# Fitting a helical minibinder to a PemK family protein

The target, a PemK family protein from Bacilli, presents a site where aliphatic and aromatic side chains lie among hydroxyl groups and charges, spread over helices, strands and loops. A binder has to cover the greasy parts of such a surface while paying for any polar group it takes out of water.

Target sequence: MVRNPRQGDILLLNTAPRSGHEQTGKRPYIVLSHDIIADYSNVVTVSPISSTTRNYPLYVNINSQYEMKTTGKVLLDQLTTIDYEARECIFLEKAHDSLVEELLMKVRTVFQKVSK

Starting binder, 63 residues: SFKADLARFARRLLAKIKDPKARKEFKANLDKLKNSDDDMEKMGYFLQMMAIFVEQIKKMLAS

Folding the sequences together gives this model.
């Protein structure tokens, strides 16, 4: 493959909240997994982006100073892994590097319990 | 289901790990994932398995 999804890519994915061929559930997701995961396993680990007004410690606001087209909050408590070849994936934009760094730092903190 | 998908993806990762110590550690996390009832806990085990996988692929590419 010439280009697989890259860490920091924002993808529009069909989440099947309804069964079958429905396309109305498409949501933006940000890729957080290392590029090696995509290249050698055909999966990526992603987090959804939502316009929710709710605040939780694991919700990360997309700072308007990043001037990204995608807005809202990244929901780090809803990490999921998908086979990007088995799902329709539409590339939206590359996230600002500062957002990716912020997200990875928070993920590392949440799951750091295993080792130092 | 979510649980079944992660286990299927984990087996795909395991197929590419040759080092016996890494495979043993990977399988230990897979067993914990399968026995967990909590989605965040399952994702934590899966993240650990992905970390093992990335390390092993990096070693393969460096040799």
């Amino acid at each position: 493959m010439v280009r697989n999804p890259r860490q920091g890519d924002i993808l529009l994915l069909n989440t099947a909240p309804r069964s079958g061929h429905e396309q109305t559930g498409k949501r933006p997701y940000i890729v957080l997994s290392h590029d090696i995961i995509a290249d050698y396993s055909n999966v990526v680990t992603v987090s959804p982006i939502s316009s929710t007004t709710r605040n939780y410690p694991l919700y990360v606001n997309i700072n308007s100073q990043y001037e990204m087209k995608t807005t809202g909050k990244v929901l780090l408590d809803q990490l999921t892994t998908i086979d990007y070849e088995a799902r329709e994936c539409i590339f939206l934009e590359k996230a600002h590097d500062s957002l990716v760094e912020e997200l990875l730092m928070k993920v590392r903190t949440v799951f750091q319990k295993v080792s130092k | 289901s979510f649980k079944a998908d992660l286990a299927r993806f984990a087996r795909r990762l395991l197929a590419k790990i040759k080092d016996p110590k890494a495979r043993k550690e990977f399988k230990a996390n897979l067993d914990k994932l399968k026995n967990s009832d909590d989605d965040m806990e399952k994702m934590g085990y899966f993240l650990q398995m992905m970390a093992i996988f990335v390390e092993q692929i990096k070693k393969m590419l460096a040799s």

All structures and binding effects described here were predicted by computation, and none was measured in an experiment. Each mutant was made from the best design so far, the baseline, and compared with it. Target residues are labelled as such, and all others belong to the binder.

## The two contact helices

The binder met the target with helices 1 and 3. The first replacement, M40K, changed a methionine early in helix 3 that lay against target D77 and F111. It was predicted to diminish binding greatly, and the mutant could not be placed reliably on the target. Lysine might seem a natural partner for the aspartate, but the likelier reading was that this position needed a nonpolar side chain beside the phenylalanine ring.

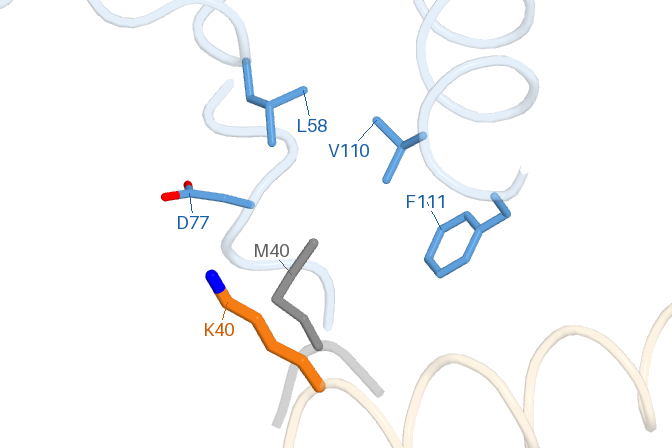
M40K with target L58, D77, V110 and F111, showing the old side chain in gray, the new one in orange and the target's residues in blue. Dashes in these pictures mark polar contacts in a single prediction; only those that persist from model to model count as bonds in the text.

In helix 1, L13P replaced a leucine that only grazed target S41. Predicted binding stayed about the same, and the baseline was kept. The proline settled against target S41, while R12 lost its hydrogen bond to that serine's backbone and its salt bridge to target D83, and M50 came away from target T45. Proline tends to distort helices, which could account for these losses, but the contacts did not explain why they cost so little.

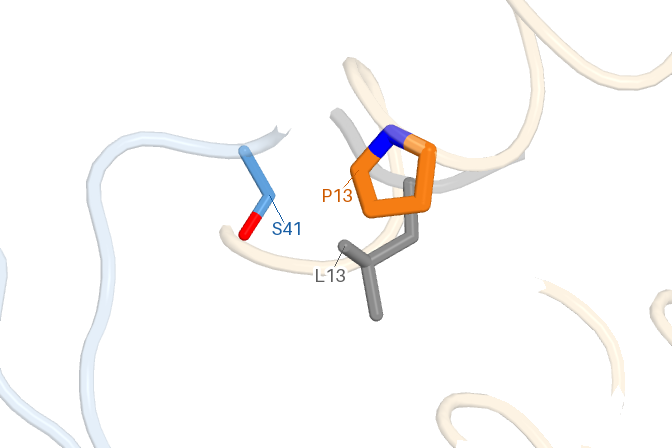
L13P beside target S41.

M43R, Q48N and V54W came together in helix 3. M43 had covered target L79 and T80, Q48 had skimmed target V114, and V54 had nestled among target H34, I36 and I37. The combination was predicted to diminish binding severely, leaving no trustworthy bound structure. A buried charge at 43 or an oversized ring at 54 could each have been responsible, though the three effects could not be separated.

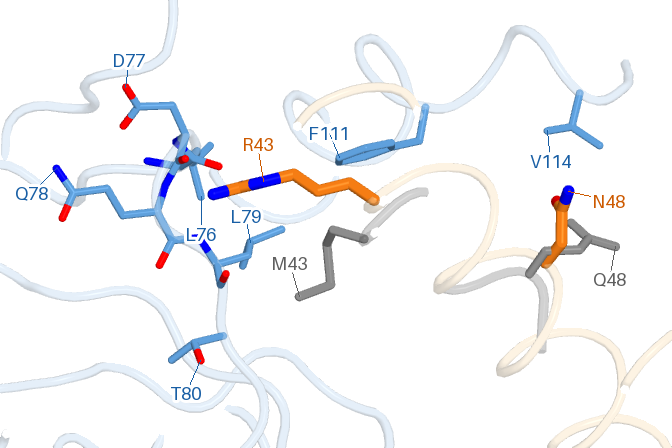
M43R and Q48N laid onto the baseline's pose, with target L76 through T80, F111 and V114.

F46Y added a hydroxyl to a ring that rested on target T81. This was predicted to boost binding, and the mutant became the baseline. The tyrosine kept the same contact and showed no new hydrogen bond to the target. A more polar ring may have suited the threonine-bearing strands, but the contacts gave no clear reason.

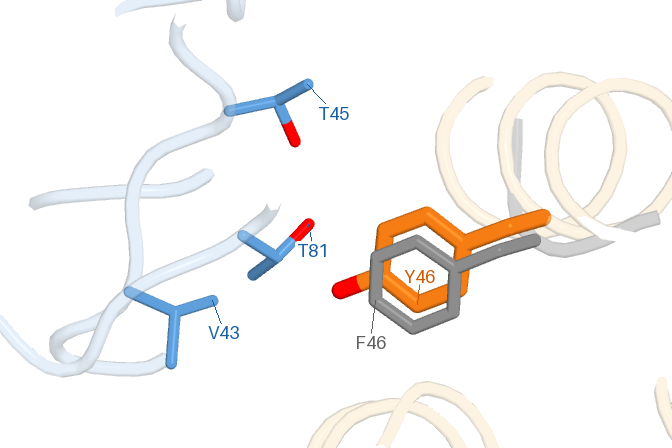
F46Y with target V43, T45 and T81.

## The edges and the strand-facing surface

Near the far end of helix 3, K58E reversed the charge of a lysine lying along target I36. The reversal was predicted to diminish binding and was dropped. Glutamate still lay against the isoleucine, so the cost could not be traced to a missing contact.

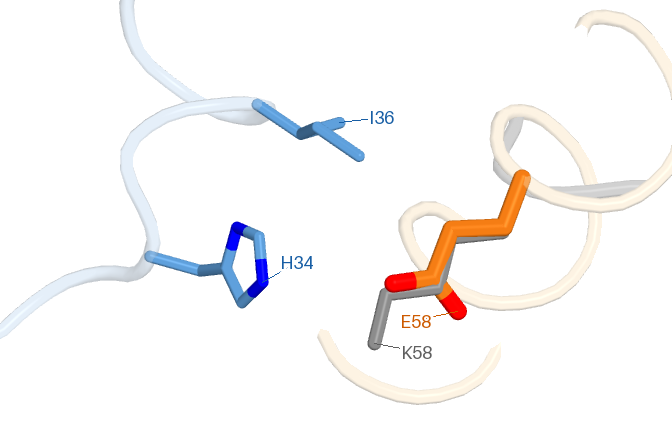
K58E near target H34 and I36.

At the binder's N terminus, F2M replaced a phenylalanine that, in this baseline, touched target T15 and R87. The prediction was for diminished binding, so F2 stayed. Methionine made only a glancing contact with target L79, although M60 gained one with target Y40 elsewhere. The flexible chain was perhaps less able than a flat ring to hold this edge.

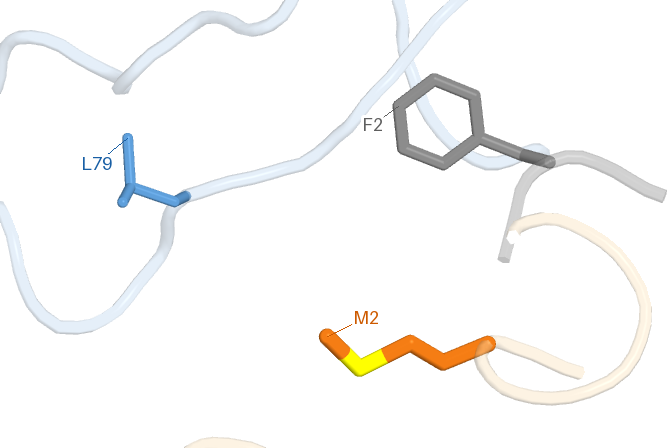
F2M near target L79, with the old binder laid onto the new pose.

Another mutant combined A7V, L13M and Y46M. A7 had no persistent contact with the target, L13 just reached target S41, and Y46 sat on target T81. Together they were predicted to boost binding, and all three entered the baseline. V7 still had no lasting partner and M46 only brushed target T81, but M13 now pressed against target S41. K16 also gained a hydrogen bond to the backbone of target Y40, M50 reached target T81, and F53 reached target S41. A closer fit around that target helix was a plausible cause, although no single replacement could be credited.

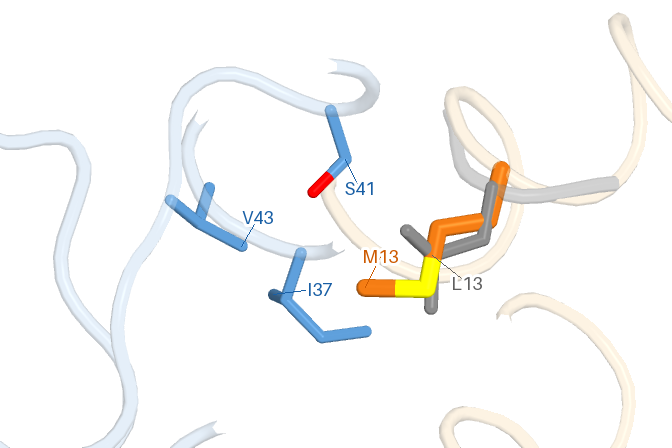
L13M with target I37, S41 and V43.

## Helix 3 along the target's helix and strands

K58E was tried again on the new baseline, where the lysine still lay along target I36. This time predicted binding was essentially unchanged, and lysine was retained. Glutamate again preserved the contact, which suggested that the price of reversing this charge depended on the rest of the binder.

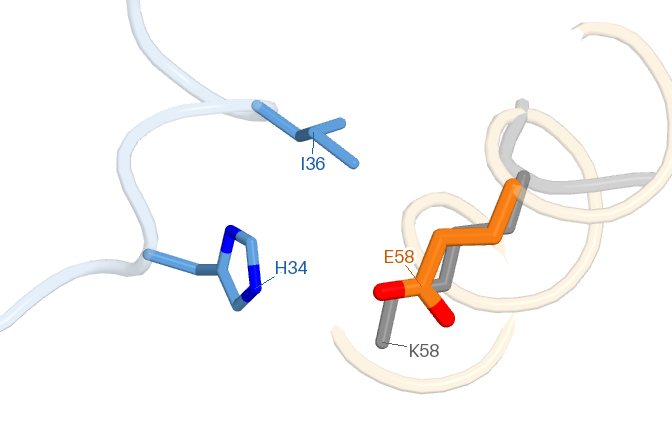
K58E in the updated binder, beside target H34 and I36.

D37S, Q48S and F53D were made together. D37 sat in a loop without a regular target partner, Q48 grazed target K113 and V114, and F53 lay against target Y40 and S41. Binding was predicted to diminish sharply, and no dependable pose emerged. F53D was the natural suspect, since it traded a large interfacial ring for a short, strongly hydrated carboxylate, but it was not tested alone.

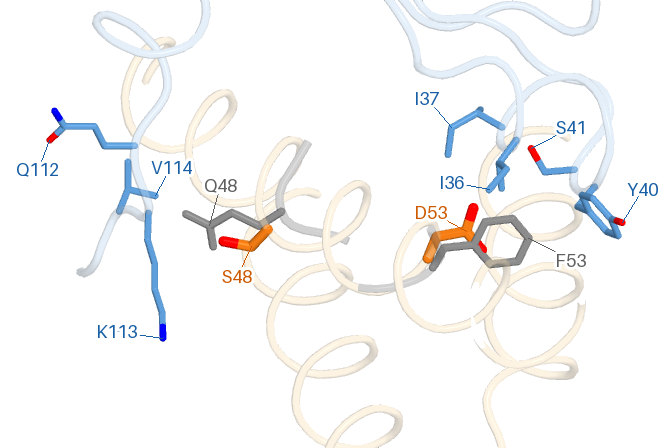
F53D and Q48S laid onto the baseline's pose, with target I36, I37, Y40, S41 and Q112 through V114.

K58N put a short, neutral amide in place of the lysine on target I36. It was predicted to diminish binding and was not kept. Asparagine scarcely reached the isoleucine. Lysine and glutamate both have more methylene groups to lay against it, so reach probably mattered, though length could not explain the earlier penalty for glutamate.

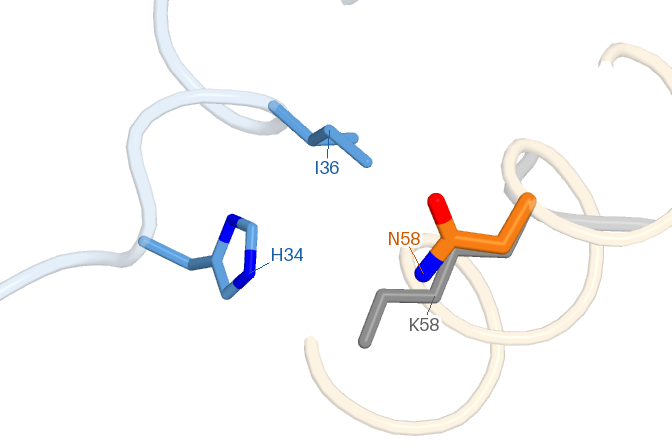
K58N with target H34 and I36.

M50E introduced a carboxylate in the middle of the interface, where methionine had contacted target I37, T45 and T81. The replacement was predicted to boost binding and was carried forward. Glutamate gave up target T81, but stayed against target I37 and formed a hydrogen bond with target T45. Elsewhere, D39 gained a salt bridge to target R18, M46 closed onto target T81, and F53 reached target I36. Glutamate probably matched both halves of this mixed patch, offering its carbon stem to the isoleucine and an acceptor to the threonine hydroxyl.

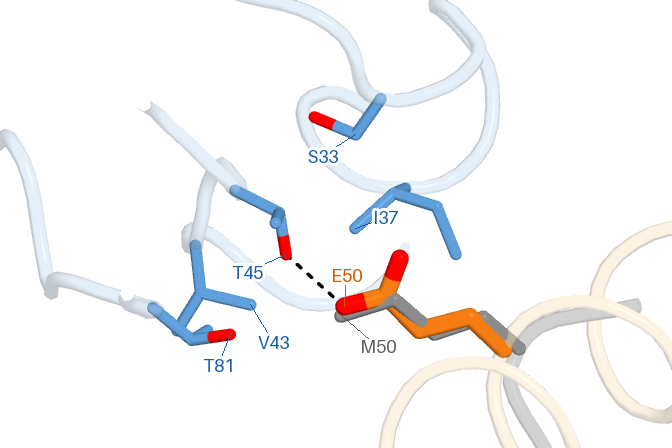
M50E among target S33, I37, V43, T45 and T81.

## The aromatic contacts and their neighbours

F2D, G44I and I57M followed as one mutant. F2 now lay against target R18 and T80, G44 was in faint contact with target F111, and I57 covered target I36 and Y40. The set was predicted to diminish binding and was discarded. I44 made fuller contact with target F111 and V114, M57 kept both partners, and S1 gained a hydrogen bond to target T80. However, D2 found no stable contact, and the salt bridge from D39 to target R18 disappeared. Losses around the arginine may have outweighed the added packing, though any of the three replacements could have contributed.

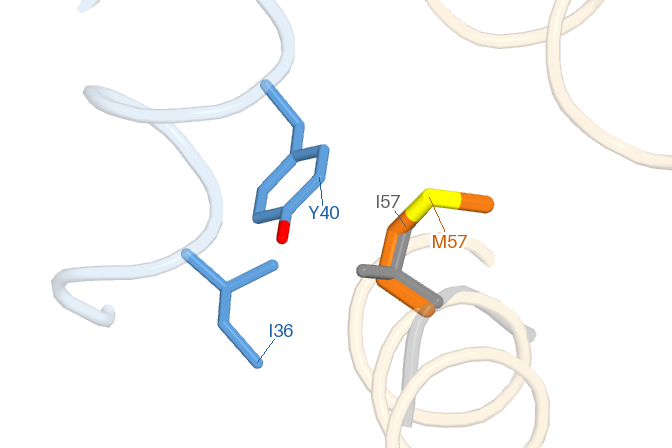
I57M with target I36 and Y40.

F2M then returned on its own, this time removing the ring from target R18 and T80. It made little difference to predicted binding, and the baseline stood. Methionine only skimmed target L79 and T80, and D39 again lost its salt bridge. Neither the ring nor the bridge therefore seemed essential in this background.

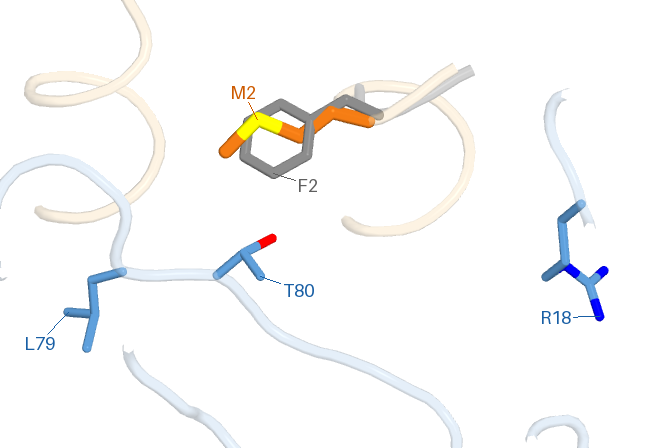
F2M with target R18, L79 and T80.

F53Y added a hydroxyl to the ring surrounded by target I36, I37, Y40 and S41. Diminished binding was predicted, so phenylalanine remained. The tyrosine formed a hydrogen bond to the backbone of target Y40, and E50 gained one to target T81, but the ring left target I36 and the D39 salt bridge was lost. A new hydrogen bond often just replaces one made to water, and here the gains may not have paid for poorer nonpolar packing.

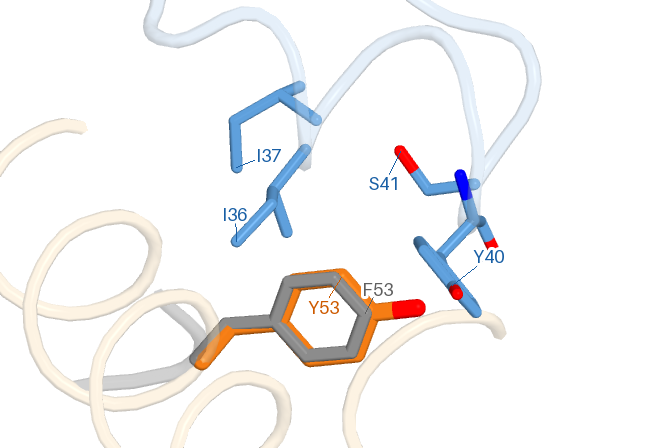
F53Y among target I36, I37, Y40 and S41.

## The face of helix 1

F9L shrank a side chain that spanned target V43, T81, I82 and D83. Modelled binding held about level, and the replacement was not adopted. Leucine kept the first three contacts, while E50 gained a hydrogen bond to target T81. F2 slipped off target T80, and M13 left target I37 and S41. A smaller hydrophobic residue apparently covered enough of the strands to serve.

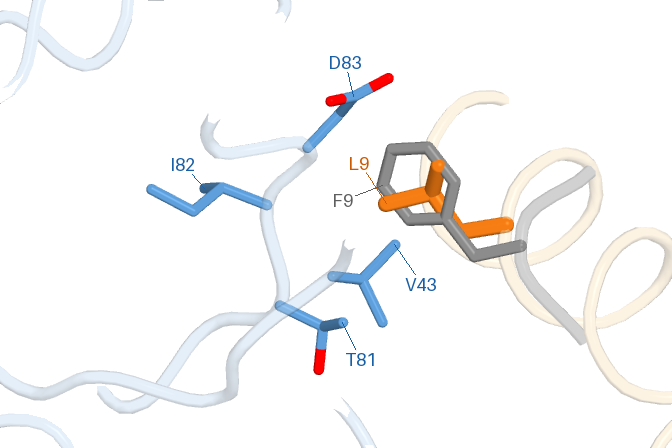
F9L against target V43, T81, I82 and D83.

F2Y, R12H and M40V changed three contact residues at once. F2 had rested on target R18 and T80, R12 had bonded to the backbone of target S41 and paired with target D83, and M40 had touched target D77 and F111. This mutant was predicted to diminish binding and was set aside. Y2 lay on target T80 and hydrogen-bonded both to it and to the backbone of target T81. However, H12 held no lasting contact, and V40 kept only target F111. The D39 salt bridge also went, along with the contacts of M46 with target T81 and L47 with target L79. The shorter side chains at 12 and 40 probably lacked the necessary reach, but their separate costs were unknown.

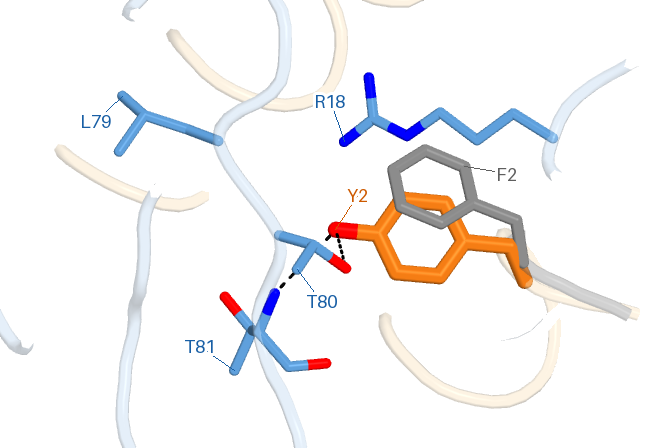
F2Y with target R18, L79, T80 and T81.

F9Y placed a hydroxyl on the ring lying across target V43, T81, I82 and D83. No appreciable change in binding was predicted, and F9 was retained. Tyrosine preserved all of those contacts, although M13 lost target I37 and D39 lost its salt bridge. Taken with the leucine result, this suggested a position that accepted several kinds of largely nonpolar bulk.

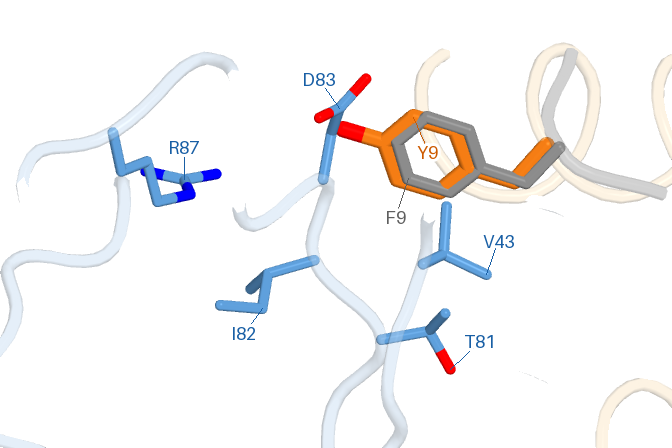
F9Y with target V43, T81, I82, D83 and R87.

K16Q removed the charge from a side chain that hydrogen-bonded to the backbone of target Y40. Predicted binding was much as before, leaving the baseline in place. Glutamine also bonded to that backbone, while F53 lost touch with target I36. The ability to donate a hydrogen bond seemed to matter more here than the positive charge.

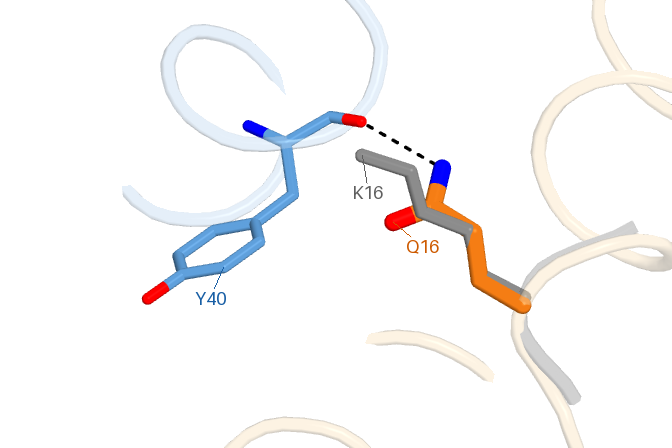
K16Q beside target Y40.

## The interface as a whole

The best design was the baseline established by M50E. Relative to the start it carried A7V, L13M, F46M (by way of tyrosine) and M50E. Together these were predicted to boost binding greatly, and the interface was modelled with confidence.

Final binder: SFKADLVRFARRMLAKIKDPKARKEFKANLDKLKNSDDDMEKMGYMLQMEAIFVEQIKKMLAS

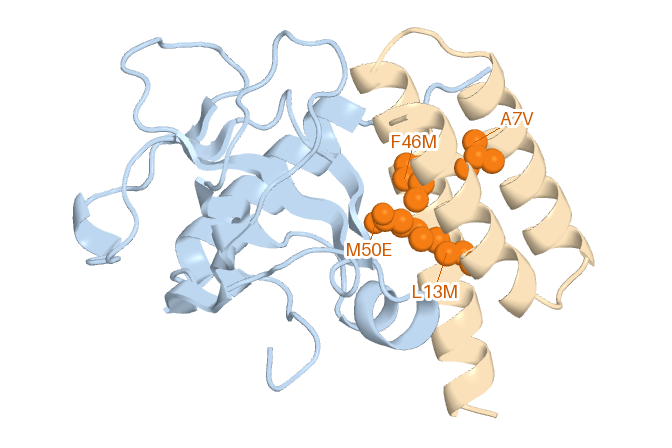
The final complex, with the target in pale blue, the binder in pale orange and the side chains that differ from the start as orange spheres.

The predictions favored a mostly nonpolar face on helix 3. At one end, M40, M43 and L47 covered the patch around target L79 and F111. At the other, F53, V54, I57, M60 and L61 covered the target helix bearing I36, I37 and Y40. Phenylalanine did better than tyrosine at 53, and neither replacement improved on the long lysine at 58. Between the patches, position 50 favored glutamate, which could touch target I37 while hydrogen-bonding to target T45. Nearby at 46, tyrosine did better than phenylalanine, and methionine was favored as part of a combination.

On helix 1, the predictions supported a sizeable hydrophobic or aromatic residue at 9, methionine at 13 in that same combination, and a hydrogen-bond donor at 16 for the backbone of target Y40. Arginine at 12 linked target S41 and D83, although one mutant lost those bonds at little predicted cost. Phenylalanine was the safest choice at 2, with a value that depended on the background.

The predictions argued most directly against lysine at 40. Less directly, because they came in combinations, they argued against charges at 43 or 53, a bulky ring at 54, and shorter side chains at 12 and 40. Extra hydrogen bonds alone did not reliably boost predicted binding, so polar groups looked most promising where they found a partner and left the nonpolar cover of target I36, I37 and F111 intact.